# A helical minibinder against SoxR, swap by swap

The binder covers a largely helical surface of SoxR, the redox-sensitive transcriptional activator from Nocardia. Small side chains occupy the middle of this patch, aromatic ones lie beside them, and arginines line much of the rim.

Target sequence: MTAHRTDELTIGELARRSGVSTSALRFYERQGLLTSRRTGGNQRRYPDTALGDIAFIRAAQRLGIALGPIREVLALVPPGTAGTPQVWARASACWRADLDARAARLTGLREQLAECAECDCPSLTRCTLVRSAE

Starting binder sequence: MDEEEYEEMLESVKNLAKKIEKKLKEILKAKGSAEKAKILEEGTDIMKELDDLFEKHGIDVDADTEDEKEKELIKIKLKMDNIFAKMMEQLQ

Predicted structure:
Amino acid sequence: MTAHRTDELTIGELARRSGVSTSALRFYERQGLLTSRRTGGNQRRYPDTALGDIAFIRAAQRLGIALGPIREVLALVPPGTAGTPQVWARASACWRADLDARAARLTGLREQLAECAECDCPSLTRCTLVRSAE
Amino acid sequence: MDEEEYEEMLESVKNLAKKIEKKLKEILKAKGSAEKAKILEEGTDIMKELDDLFEKHGIDVDADTEDEKEKELIKIKLKMDNIFAKMMEQLQ
């Protein structure tokens, strides 16, 4: 007969099952990506849903995604669902679109610098490059 | 914790501390987020070994202990945790 209570994990159990260190879990908690409950002995406890969230965080970090965008996705989905292929596909598509937009902006700046090298601009404070980056 | 167990664990912990310190230097010099993420993964492996070592010896870093040898080992782990946190911040 299967127990019907939500199981809670110790920090060690969560680390082992999620494939990260306890140090990483403490860091995620400090950064607002993970929430624990404390026992009377000051020991951390985590719900099973944390496993999915950590899988998402770890995968995104391996790609170099900053913690802010990661936190934003975690805030938009039910706990433990961030690690699903559906959420990953949507998050990665959004991040790819953002990266494409940023790359286009940087390319535009590179082109404007090439144009400035060909003109006799006397001052950067009056340059369209500085104004258009706003 | 007996003296022989402590000495063996201390040597292992010090070796891992040297490894994580080296990884911090590497990630601080890395130029791309992909390279930094790879170095962070290597640091994660080191910290997981540290977790396994503490579990093997039954030492809980969050629990109060009166054992002076355990206190010293925990102090080193907390320093290593801070080093790893600095590595994690390199991907901010």

The binder's helix 2 runs from target R62, across G19 to T22, and on to R16. The following loop reaches target R26 and R44, and helix 3 returns over target S23, A24, F27 and Y28.

All structures and binding effects here are computed, with an interface score standing in for experiment. Each variant is built from and compared with the reference, the best design so far, which is initially the starting binder.

## D81N

Binder D81, on helix 3, forms a salt bridge with target R26. With asparagine in its place, predicted affinity is essentially unchanged, and the reference stands. N81 gives up the bridge and rests against target S23, while binder K77 no longer sits close to the like charge of R26. Lost attraction and relieved repulsion may cancel, or the bridge may simply be worth little.

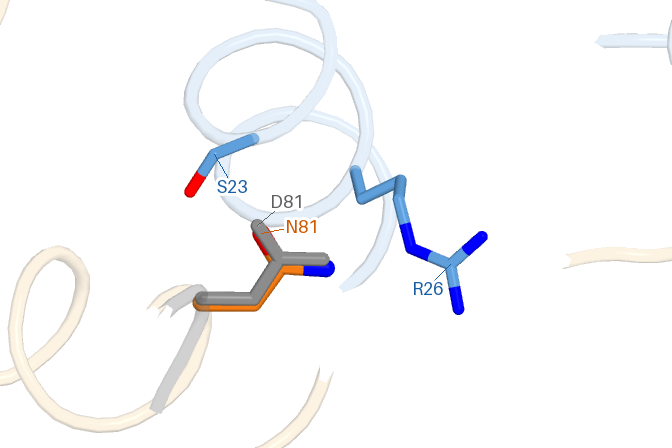
D81N beside target S23 and R26, with the old side chain gray, the new one orange and target residues blue. In every panel, a dashed line is a polar contact in that particular model; the description keeps to bonds found in a majority of the models.

## N82A and I83T

Binder N82 and I83, also on helix 3, have no lasting contact with SoxR. The double swap is level with the reference by the score and is not kept. Neither new side chain engages the target, which probably explains the indifference, although binder F84 does lose its contact with target S23.

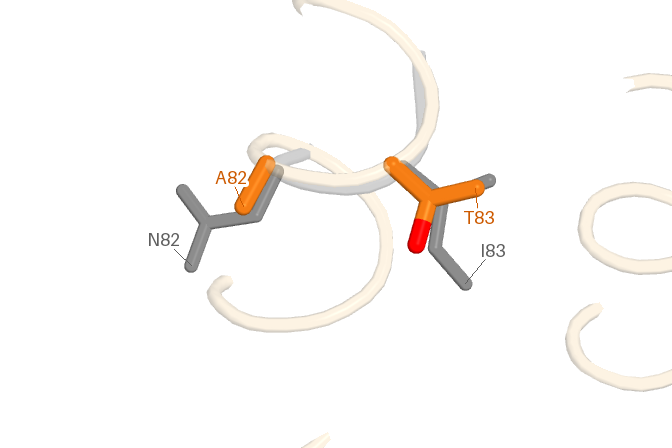
N82A and I83T, with no target residue near enough to draw.

## K48Y and D51L

On helix 2, binder K48 lies along target G19, V20 and S21, near the like charge of R58, and hydrogen-bonds to the G19 backbone. Binder D51 hydrogen-bonds to both the backbone and side chain of target T22.

Predicted affinity decreases sharply with tyrosine and leucine, so both are discarded. The model cannot place this variant confidently, leaving no new contacts to interpret. Leucine cannot reproduce aspartate's hydrogen bonds, and tyrosine may fit poorly where a flexible lysine lay, but either swap could be responsible.

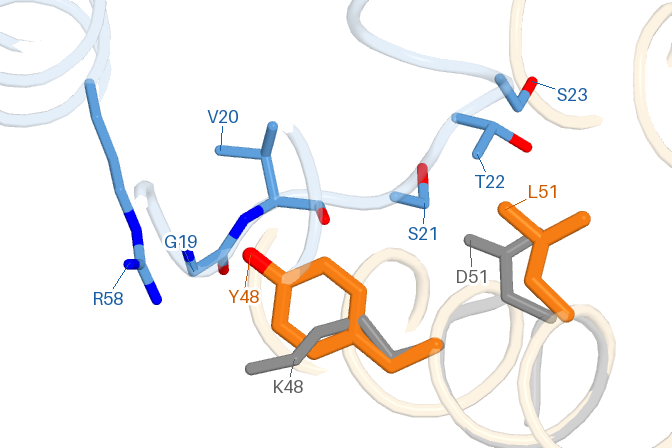
K48Y and D51L laid onto the reference pose, with target G19 to S23 and R58.

## K48N and D51T

Here the same binder residues, which span target G19 to T22, become asparagine and threonine, both small and polar. This variant is predicted to bind far worse and is dropped. Again no reliable binding arrangement emerges. Polarity alone seems insufficient: the reach, charge or geometry of at least one original side chain probably matters.

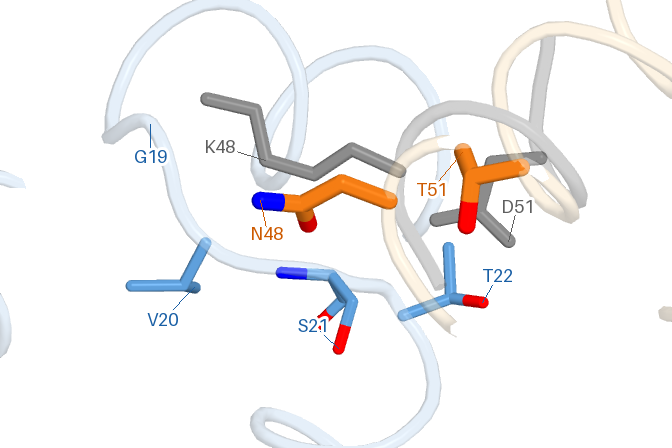
K48N and D51T beside target G19, V20, S21 and T22.

## M88I

Binder M88, on helix 3, leans against the rings of target F27 and Y28. Isoleucine is predicted neither to stabilize nor to destabilize the complex appreciably, so methionine stays.

I88 keeps F27 and trades Y28 for target A24. Elsewhere, binder D81 replaces F84 against target S23, and binder K48 loses its hydrogen bond to target G19. A hydrophobic side chain of similar size apparently serves here, even without reaching Y28.

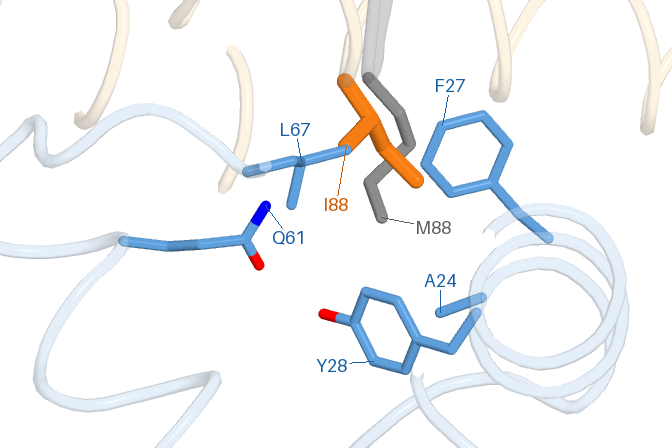
M88I among target A24, F27, Y28, Q61 and L67.

## M47S and M88V

This variant shortens binder M47, which only grazes target S21 and S23, and binder M88, the partner of target F27 and Y28. It is inferior by the score and is set aside.

S47 remains just as marginal, V88 meets target F27 and L67, and binder D81 gains contact with target S23. Losing Y28 is an incomplete explanation, since isoleucine loses it harmlessly. Valine may be too small, or serine may weaken helix 2.

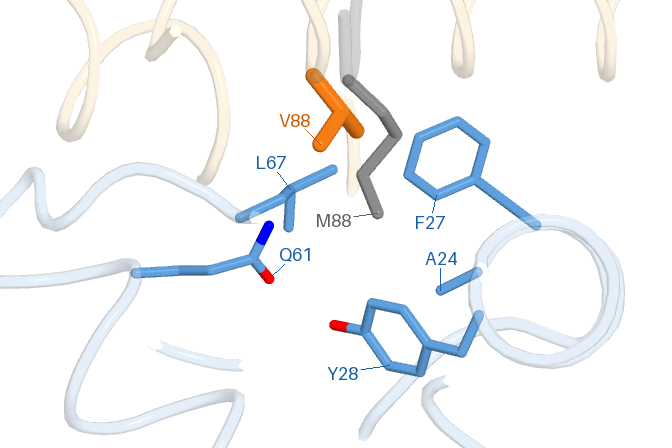
M88V with target A24, F27, Y28, Q61 and L67.

## E55P

Binder E55, toward the end of helix 2, pairs with the charge of target R16. Proline is predicted to destabilize the complex, and glutamate is retained. P55 has no persistent target contact. Proline both removes the salt bridge and lacks the backbone NH used in helical hydrogen bonding, so the cost could come from charge, helix distortion or both.

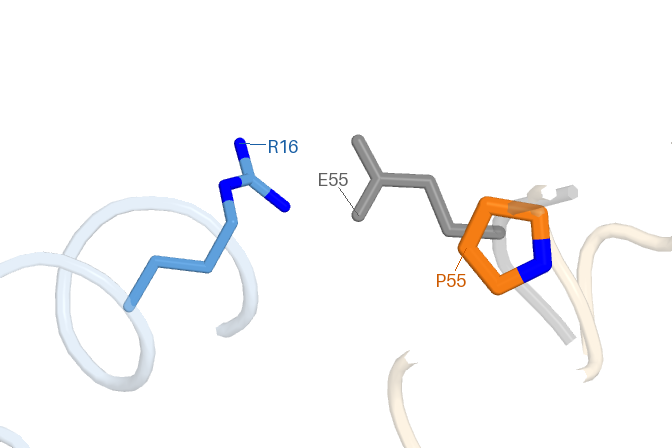
E55P opposite target R16.

## L91I

Near the end of helix 3, binder L91 brushes target Q61, I65, A66 and L67. Its isomer isoleucine leaves predicted affinity about where it was and is not adopted.

I91 makes no sustained contact. Binder M47 and D81 settle against target S23, while binder E41 loses its bridge to target R62 and binder K48 its packing against target G19. These shifts may offset one another, and position 91 itself looks peripheral.

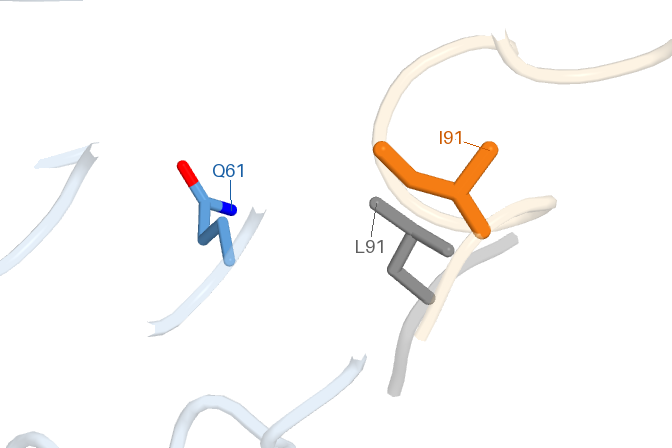
L91I near target Q61.

## M47Y and D60R

Binder M47 skims target S21 and S23, and binder D60, in the loop, only just reaches target Q43. With tyrosine and arginine there, the variant is much less likely to bind, by the model, and goes no further.

Its placement on SoxR is too uncertain for contacts to explain the result. Tyrosine might crowd the middle of the interface, or arginine might be repelled by the positive rim.

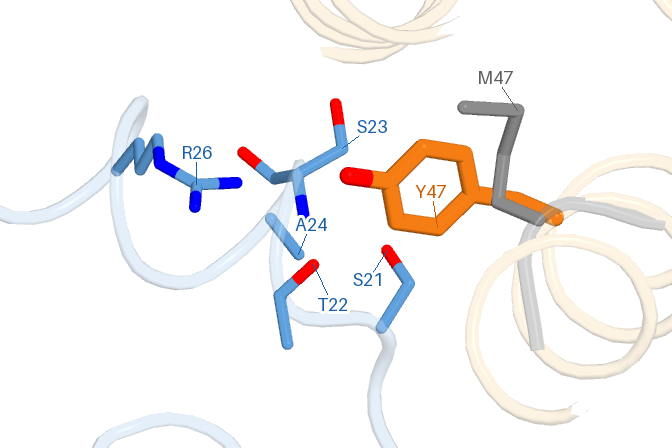
M47Y superposed on the reference pose, with target S21 to A24 and R26.

## A37I

Binder A37, early in helix 2, sets its methyl group against target R62. Predicted affinity increases with isoleucine, and this variant becomes the reference.

I37 has the same partner, so the gain probably reflects fuller packing: arginine has a hydrocarbon stem that a larger nonpolar side chain can cover. The improvement comes even though binder K48 loses its hydrogen bond to target G19.

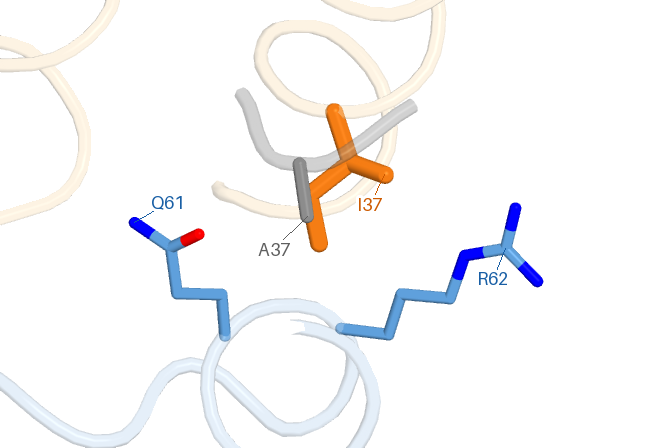
A37I alongside target Q61 and R62.

## D51H and M88Y

With I37 in place, histidine replaces binder D51, the hydrogen-bonding partner of target T22, and tyrosine replaces binder M88, which touches target F27 and Y28. The pair is predicted to destabilize the complex severely and is rejected.

No trustworthy pose results. Either ring could be too bulky for its site. Every variant altering D51 has fared very poorly, which suggests that it matters, though each carries another swap too.

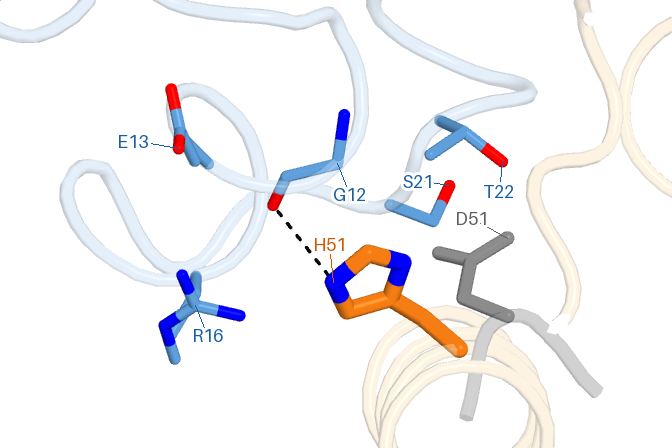
D51H with target G12, E13, R16, S21 and T22.

## D60H and M88V

In the current reference, binder D60 hydrogen-bonds to target Q43, and binder M88 still lies against target F27 and Y28. Swapping them for histidine and valine gives a variant far inferior by the score, so the reference holds.

H60 lets go of Q43, and V88 retains only F27. Binder F84 also leaves target S23, although binder K48 regains its bond to target G19 and binder D51 touches target S21. Weaker loop attachment and thinner packing could both contribute.

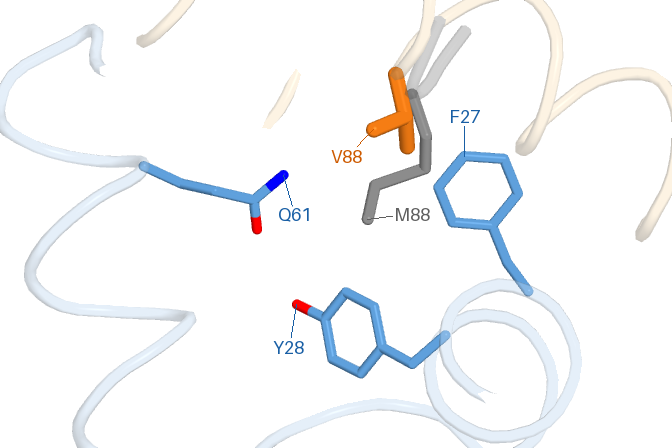
M88V facing target F27, Y28 and Q61.

## E41D and T44I

These binder positions are a turn apart on helix 2, where E41 forms a salt bridge with target R62 and T44 scarcely meets target S21. The variant is predicted to bind better, and both swaps join I37 in the new reference.

D41, though shorter, bridges to target R58 as well as R62. I44 nestles against target V20, and binder K48 recovers its hydrogen bond to target G19. Better charge pairing and added hydrophobic contact are both plausible causes, but their shares cannot be separated.

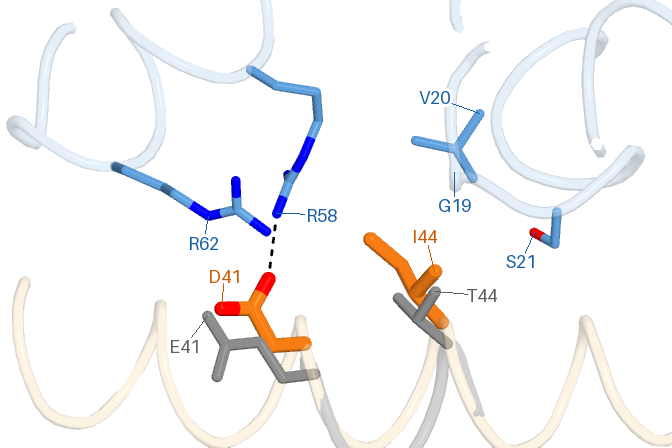
E41D and T44I with target G19, V20, S21, R58 and R62.

## D62S and M88V

Binder D62 makes salt bridges from the loop to target R26 and R44, while binder M88 now contacts target A24, F27 and Y28. Serine and valine bring a large decrease in predicted affinity, and neither is carried forward.

S62 loses the bridges and merely brushes target Q43, and V88 touches F27 alone. Removing an acid from between arginines is a likely cost. Yet valine appears only in variants that score worse, and never by itself, so it may share the blame.

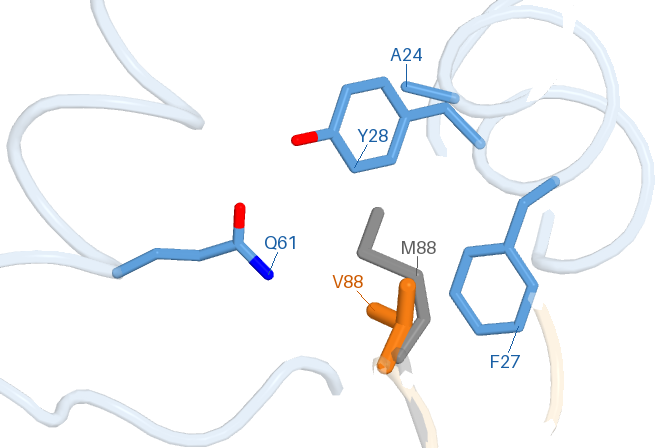
M88V beside target A24, F27, Y28 and Q61.

## K77Y

Binder K77, on helix 3, holds its positive charge close to target R26. The tyrosine variant is about as likely to bind, by the model, and lysine remains.

Y77 removes the like-charge pairing, lies against R26 and hydrogen-bonds to target T22 and R26. These attractive contacts do not explain the flat result. Perhaps the new bonds only repay the cost of displacing water.

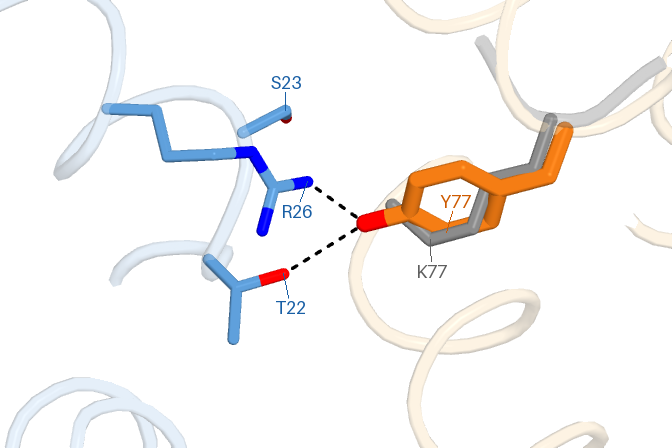
K77Y next to target T22, S23 and R26.

## T65S

Binder T65 sits in the loop without a regular partner on SoxR. Serine makes no appreciable difference to predicted affinity, and the reference is unchanged. S65 is equally unengaged, so the missing methyl group probably has no role at the interface.

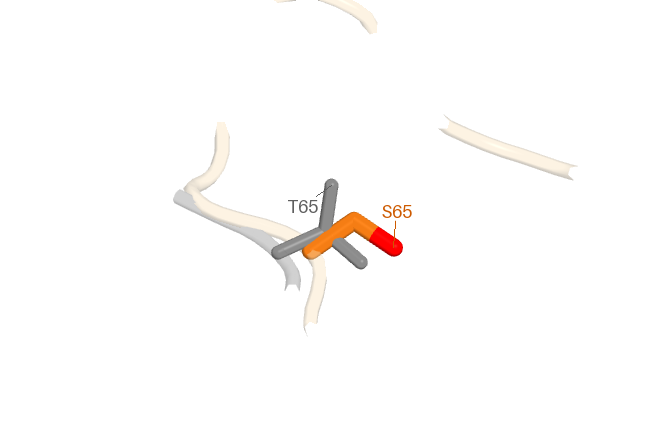
T65S, with no target residue within drawing range.

## The final design: A37I, E41D and T44I

The best design overall has this sequence: MDEEEYEEMLESVKNLAKKIEKKLKEILKAKGSAEKIKILDEGIDIMKELDDLFEKHGIDVDADTEDEKEKELIKIKLKMDNIFAKMMEQLQ

All its changes lie on helix 2. It is predicted to bind far better than the starting binder, and its interface is modelled with confidence.

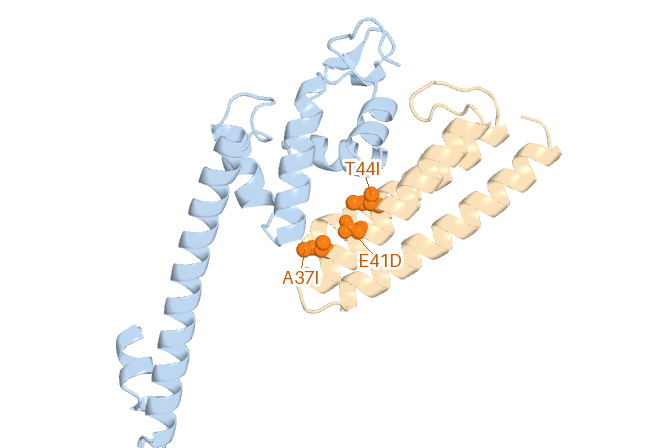
The whole final complex, with the target pale blue, the binder pale orange and the side chains from A37I, E41D and T44I as orange spheres.

## What SoxR wants from a binder

Along helix 2, the predictions favor hydrophobic packing interspersed with acids that meet the rim. Binder position 37 prefers isoleucine to alanine against target R62. Binder D41 and I44 are favored as a pair, the acid engaging target R58 and R62 and the isoleucine covering target V20. The best design also keeps binder K48 along target G19 to S21, D51 at target T22, E55 at target R16, and D62 between target R26 and R44. The case for K48, D51 and D62 rests on double swaps.

On helix 3, binder F84, A85, M88 and E89 cover target S23, A24, F27 and Y28. Position 88 appears to want a medium-sized hydrophobic side chain, with methionine and isoleucine about equal.

The predictions argue against proline at binder position 55 and against replacing K48 and D51 together. More tentatively, they disfavor valine or tyrosine at 88, serine or tyrosine at 47, and loss of the loop acids at 60 and 62. The swaps tried at 65, 77, 81, 82, 83 and 91 offer no predicted gain, even where they add appealing contacts.